How does a small helical protein hold on to a greasy surface with charges along its rim? It has to cover the leucines and aromatic rings while coming to terms with the acids and bases beside them. That is the problem posed by our target, an OsmC/OhrA organic hydroperoxide reductase from Nocardiopsaceae.

Here is the target: MTDNPGNPENREEAESGTVHRAVATAEGGHVRTEDGAVSSALGSPLNPSQGAPTPENLLAAGFAACLHHAAAEAAAGGDDEGDRPVRVRTTVGLDRDDDGRYALDVRATVFAEGMSEDQQEAIAREANGIWPFGGEHDPRFTVSVSPGENKPPG

And here is our 65-residue starting binder: MSEETMQAMLEIAEESGDPPTVALLSILLAVYAAASGDDEESEALREIIIELIEKLLDWIERRQS

Predicted starting complex, target first:
Amino acid sequence: MTDNPGNPENREEAESGTVHRAVATAEGGHVRTEDGAVSSALGSPLNPSQGAPTPENLLAAGFAACLHHAAAEAAAGGDDEGDRPVRVRTTVGLDRDDDGRYALDVRATVFAEGMSEDQQEAIAREANGIWPFGGEHDPRFTVSVSPGENKPPG
Amino acid sequence: MSEETMQAMLEIAEESGDPPTVALLSILLAVYAAASGDDEESEALREIIIELIEKLLDWIERRQS
């Protein structure tokens, strides 16, 4: 850890470089990130194994993390206490319609405990405008983002 | 999709500097690779995942002015 990426003596250059880095690989039914934050076998939706996530479980986690970042940004833009916690819950399913076509359905709920109903609606709407999938109209990918009631995550 | 292609996409996403977006791309790629069956559900999921990756990469490019 010296003279190439990550050289400490060259940290002035690193200030303009990569702010955050994540690397993930998947091989033989296993997914892992290079930093070790995620490391798991993947289960099958047809036979969910004990504790191993399915592809849909991982998608739900990824969508929730991405939307949570957008929701936190939206909540901070309200100029209230700034660090008001938000929570995001996603449900991802692979649906098949009457024509035999498959579509991914993503339903997301944004919880902003302690805020008024109007504030929670505004946060959900703003978060949906920030993250990559807001406003998408694609027959194979359906997304809805709604404000939630304060329920414990599952 | 080859590992070379997946690595190139991750490098592009890493340059964005938006950690949740990079994490999502990493998960999309991992799910694509893990959906290895020949059944209709796996094929459909892989095709949808490719479209999501494309949308995500386009979104990343738009934000990099």
């Amino acid at each position: 850890m010296t003279d190439n990426p990550g050289n400490p003596e060259n940290r002035e250059e690193a200030e303009s470089g990569t702010v955050h880095r994540a690397v993930a690989t998947a091989e033989g039914g296993h997914v892992r990130t290079e930093d070790g934050a995620v490391s798991s076998a993947l289960g099958s939706p047809l036979n969910p194994s004990q504790g191993a996530p399915t592809p849909e479980n991982l998608l739900a986690a990824g969508f929730a993390a991405c939307l949570h970042h957008a929701a936190a940004e939206a909540a901070a833009g309200g100029d209230d206490e700034g660090d008001r916690p938000v929570r995001v819950r996603t449900t991802v399913g692979l649906d098949r319609d009457d024509d035999g076509r498959y579509a991914l359905d993503v339903r997301a709920t944004v919880f902003a405990e302690g805020m008024s109903e109007d504030q929670q609606e505004a946060i959900a709407r703003e978060a949906n405008g920030i993250w990559p999938f807001g406003g998408e109209h694609d027959p194979r990918f359906t997304v809805s983002v709604s404000p939630g009631e304060n329920k414990p995550p599952g | 999709m080859s590992e070379e292609t997946m690595q190139a996409m991750l490098e592009i996403a890493e340059e964005s500097g938006d950690p949740p977006t990079v994490a999502l791309l990493s998960i999309l790629l991992a799910v694509y690779a893990a959906a290895s069956g020949d059944d209709e559900e796996s094929e459909a999921l892989r095709e949808i995942i490719i479209e999501l990756i494309e949308k995500l990469l386009d979104w990343i490019e738009r934000r990099q002015s």

Every structure here is computed, and every effect comes from a model's score for the interface, so nothing is measured.

The binder's second helix lies along the target helix bearing Leu58, Gly62 and Cys66. Its third runs from the target's Tyr102 past Phe133 toward Glu136, Asp138 and Arg140. We compare each mutant with the baseline, the best design so far.

We begin in the binder's third helix with lysine 55 to arginine, which ranks about level with the baseline. Lysine forms salt bridges with the target's Glu136 and Asp138, and arginine keeps only the second. Either cation seems acceptable, and lysine stays.

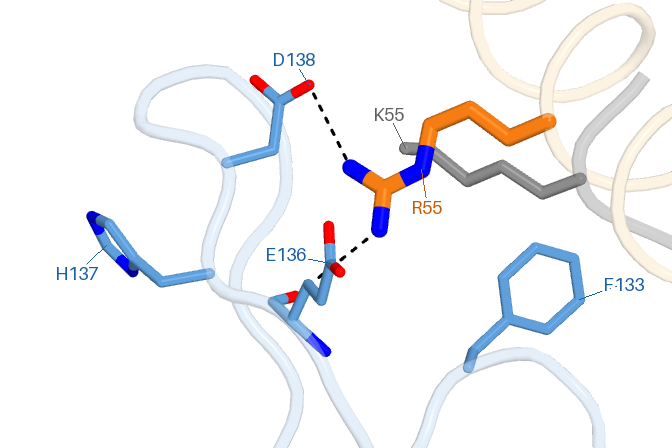
Lysine 55 to arginine near the target's Glu136 and Asp138, with the old side chain gray, the new one orange and target residues blue. The close-ups each come from a single predicted structure, whose polar contacts are dashed; the text goes by what most predictions agree on, which may be fewer bonds.

Valine 31 to methionine, in the second helix, is predicted to destabilize the complex severely. Valine sits against the target's Pro55, Leu58 and Leu59. With methionine the model cannot place the binder reliably, so we can only suspect that the longer chain fits poorly. We keep valine.

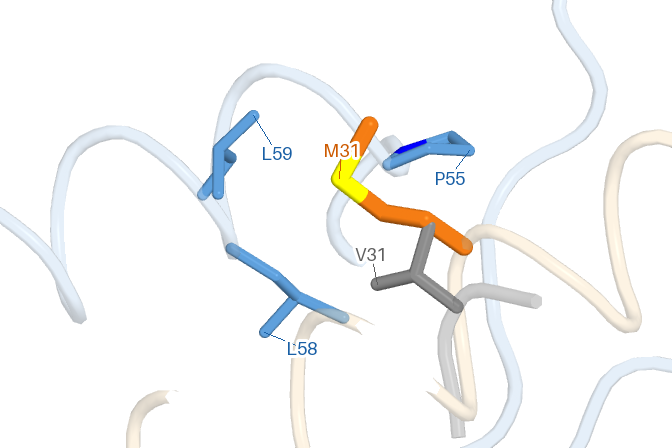
Valine 31 to methionine, with the target's Pro55, Leu58 and Leu59.

Glutamate 47 to aspartate, in the third helix, leaves the score essentially unmoved. The shorter acid loses the salt bridge to the target's Arg140 and finds no lasting partner. That exposed ion pair apparently contributes little, and the baseline stands.

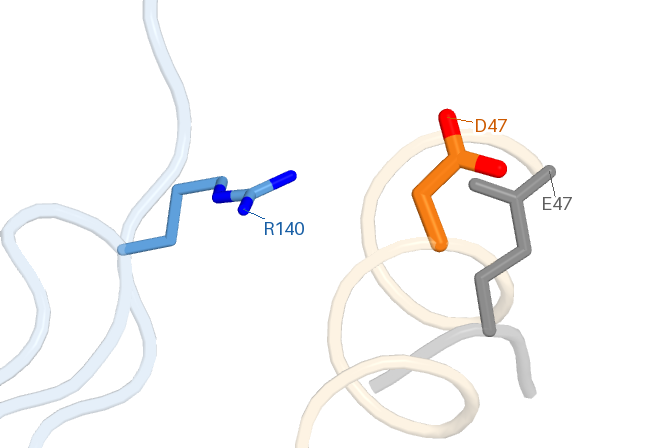
Glutamate 47 to aspartate, with the target's Arg140.

One turn along, glutamate 51 to alanine ranks higher. Glutamate pairs with the target's Arg140 but also lies near Asp138, a like charge. Alanine rests against Arg140 and Phe141, while the binder's Leu52 gains the target's Phe63 and its Lys55 gains Phe133 and Phe141. Relief of repulsion and closer nonpolar packing probably outweigh the salt bridges lost here and at binder Glu47. We carry Ala51 forward.

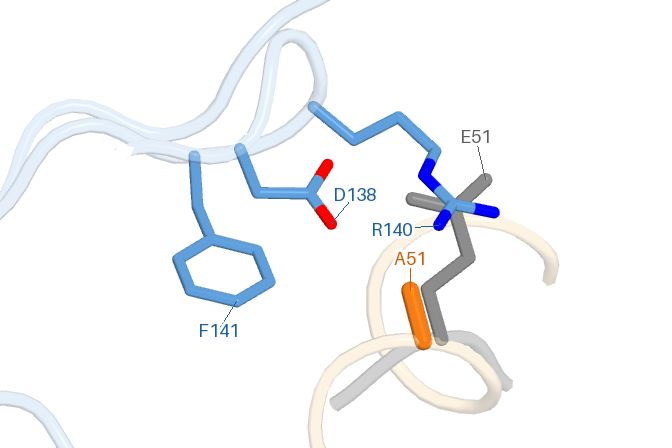
Glutamate 51 to alanine, with the target's Asp138, Arg140 and Phe141.

For valine 22 to threonine, in the second helix, the score is about even. Both similarly shaped side chains only graze the target's Ala22, so a hydroxyl presumably has little to alter. Valine remains.

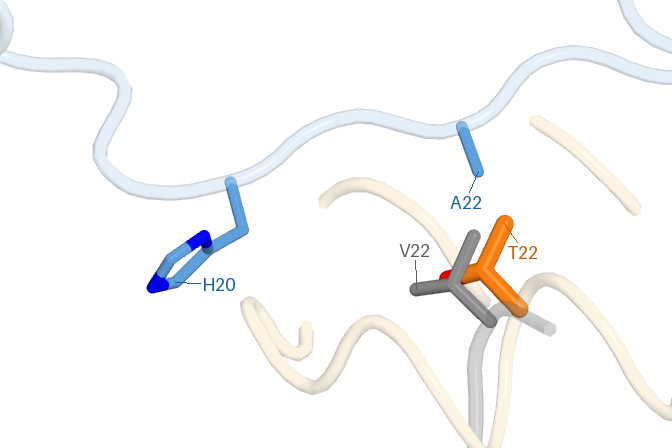
Valine 22 to threonine, with the target's His20 and Ala22.

Valine 31 to tyrosine is inferior by the score. Tyrosine keeps the target's Pro55 and Leu59 and hydrogen bonds to Glu56, but gives up Leu58. Farther off, the binder's Pro20 and Ile27 gain contacts while its Lys55 loses the bridge to Glu136. The ring may disturb how the helices sit, and we leave it behind.

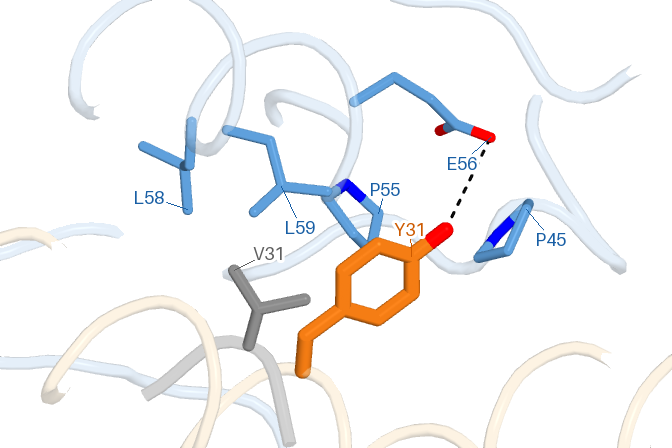
Valine 31 to tyrosine, with the target's Pro55, Glu56, Leu58 and Leu59.

Leucine 45 to methionine, in the third helix, is expected to help. In the baseline, leucine only brushes the target's Pro55, Leu59 and Leu104. Methionine reaches Leu94, and the binder's Ile27 picks up the target's Leu46. An unbranched, flexible chain plausibly fills this hydrophobic space better. Met45 joins Ala51 in the baseline.

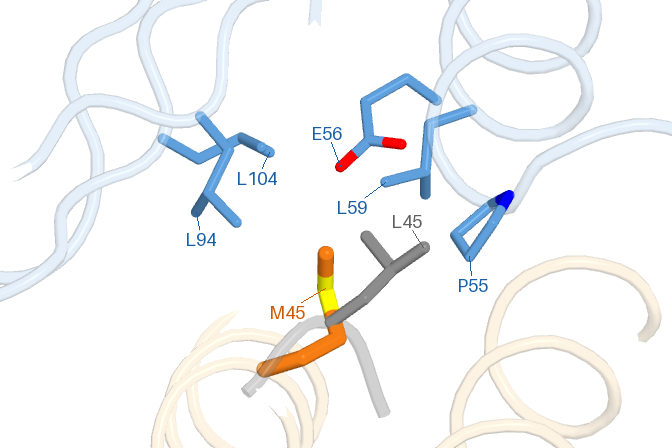
Leucine 45 to methionine, with the target's Leu59, Leu94 and Leu104.

Back in the second helix, leucine 24 to arginine ranks far lower. Leucine covers the target's Gly62, Cys66 and Phe133. Arginine instead lies against Ile130 and Trp131, hydrogen bonding to the Ile130 backbone. The whole binder shifts, making new polar contacts but losing its hold on the target's His69, Leu46 and Leu58. The original patch probably cannot accommodate a long, charged chain, so leucine stays.

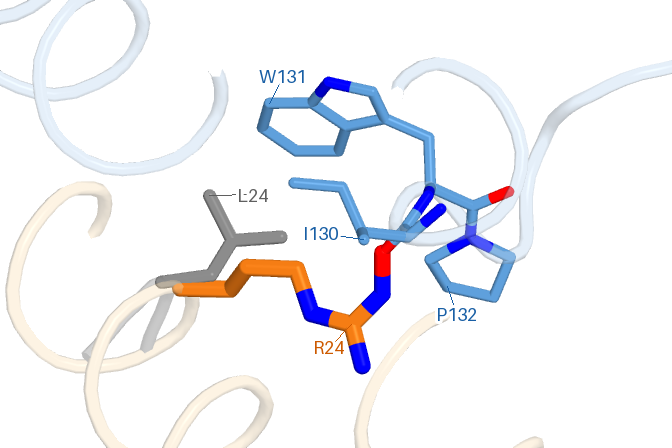
Leucine 24 to arginine, with the old binder laid onto the new pose and the target's Ile130, Trp131 and Pro132 drawn.

Isoleucine 48 to methionine, in the third helix, is expected to hurt badly. Isoleucine touches the target's Ala103, Leu104 and Arg140. Methionine keeps the first two and trades Arg140 for Leu94 and Phe141, but the binder moves and its Ile27 leaves the target's Leu46. Those contacts hardly explain so large a drop, though the compact, branched shape may help set the pose. We retain isoleucine.

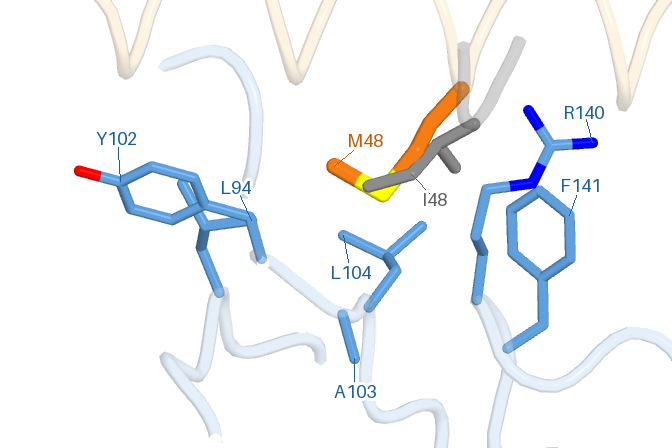
Isoleucine 48 to methionine, with the target's Leu94, Ala103, Leu104, Arg140 and Phe141.

Next door, isoleucine 49 to leucine is predicted to destabilize the complex. Both isomers touch the target's Leu59, yet the binder's Glu41 loses a hydrogen bond to His20 and its Ala51 loses Phe141. Moving the branch point may nudge the helix, and we discard the change.

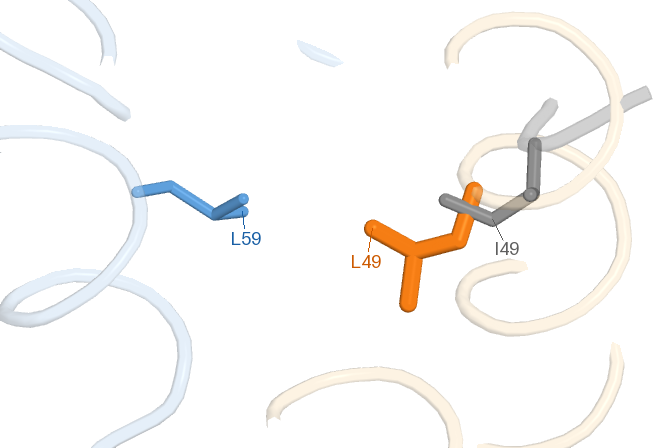
Isoleucine 49 to leucine, with the target's Leu59.

Valine 31 to alanine is superior by the score. Alanine keeps the target's Leu58 and Leu59, while Pro55 passes to the binder's Ala34 and Ala35. Binder Ile27 gains the target's Gly62, although Leu24, Ile48 and Ile49 each shed a contact. A small side chain likely lets the helix settle closer, which fits the poorer showing of methionine and tyrosine, though size cannot explain why methionine fares worst. Ala31 enters the baseline.

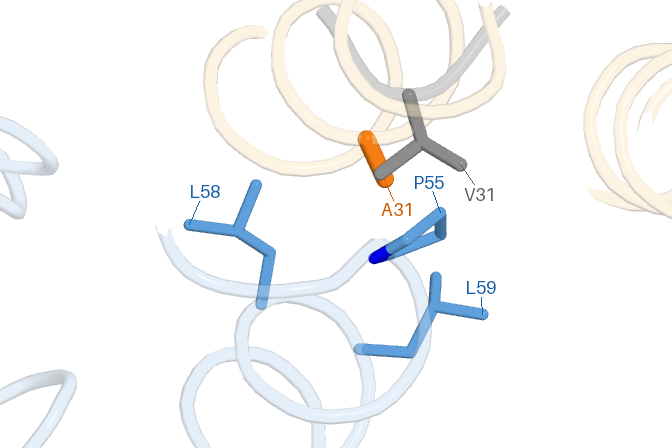
Valine 31 to alanine, with the target's Pro55, Leu58 and Leu59.

On this background, lysine 55 to arginine is again neutral by the score. Both chains lie against the target's Phe133 and Phe141, and arginine replaces the Glu136 salt bridge with a hydrogen bond to that residue's backbone. The exchange looks even, so lysine stays.

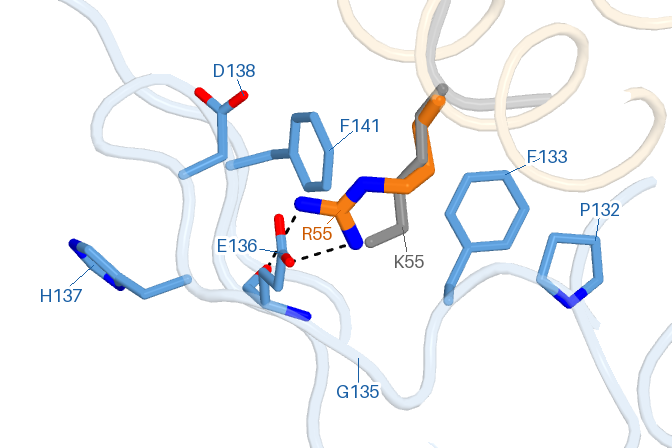
Lysine 55 to arginine, with the target's Phe133, Glu136 and Phe141.

Alanine 23 to arginine, in the second helix, is expected neither to help nor to hurt. Alanine has no consistent partner, whereas arginine reaches the target's Gly43. Binder Ile27 loses Leu58 and binder Lys55 loses packing against Glu136, perhaps offsetting that gain. We keep alanine.

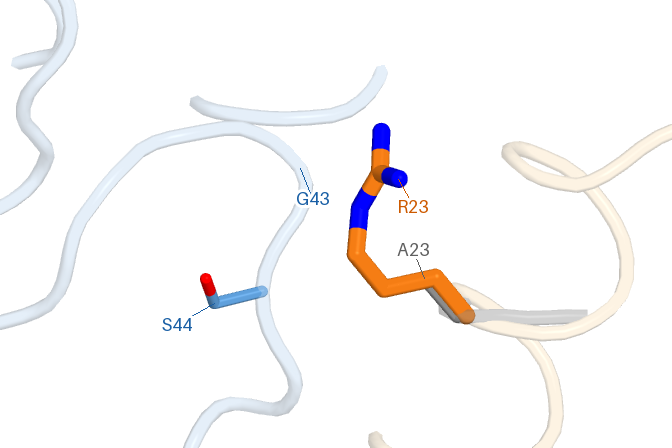
Alanine 23 to arginine, with the target's Gly43 and Ser44.

In the same helix, alanine 30 to leucine ranks much like the baseline and is not adopted. Either residue merely skims the target's Leu58, so the added bulk seems to find little to cover.

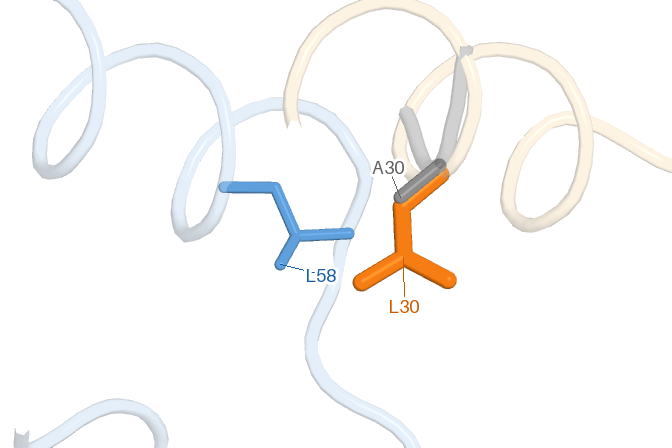
Alanine 30 to leucine, with the target's Leu58.

Aspartate 58 to arginine, in the third helix, makes no appreciable difference to the score. Neither side chain engages the target consistently, which probably explains why reversing the charge matters so little. Aspartate remains.

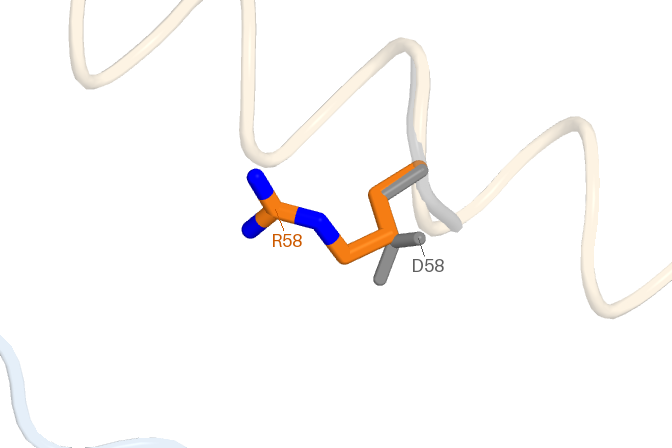
Aspartate 58 to arginine, with no target residue close enough to draw.

With alanine 34 to leucine, in the second helix, predicted stability is about unchanged. Alanine touches the target's Pro55, and leucine adds Pro53, Thr54 and Leu58. The contacts do not explain why this brings no gain, and we keep alanine.

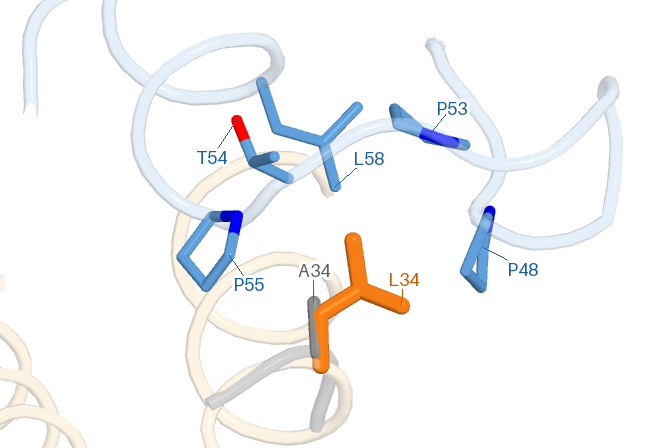
Alanine 34 to leucine, with the target's Pro53, Thr54, Pro55 and Leu58.

The best design therefore carries valine 31 to alanine, leucine 45 to methionine and glutamate 51 to alanine. It ranks far higher than the start, with a confidently predicted interface.

Its sequence is: MSEETMQAMLEIAEESGDPPTVALLSILLAAYAAASGDDEESEAMREIIIALIEKLLDWIERRQS

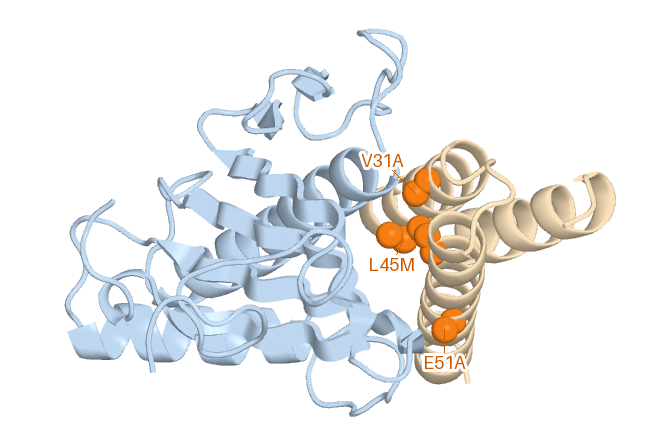
The final complex, with the target pale blue, the binder pale orange and side chains that differ from the start as orange spheres.

So what does this target want? The predictions favor a closely fitted, mostly nonpolar face. In the binder's second helix, that means leucine at 24 over the target's Cys66 and Phe133, and a small residue at 31 against Leu58 and Leu59. In the third, it means flexible methionine at 45 reaching Leu94, branched isoleucines at 48 and 49, and alanine at 51 beside Phe141. Lysine and arginine serve equally at 55, near the acidic loop. The binder's Ile27, Leu52 and Trp59 also supply hydrophobic packing in the models, though none is varied here.

The predictions disfavor arginine at binder position 24, bulk at 31, methionine at 48, leucine at 49 and a glutamate at 51 facing the target's Asp138. The changes tried at 22, 23, 30, 34, 47 and 58 matter little. Above all, they favor side chains that fit their space over those that simply add contacts.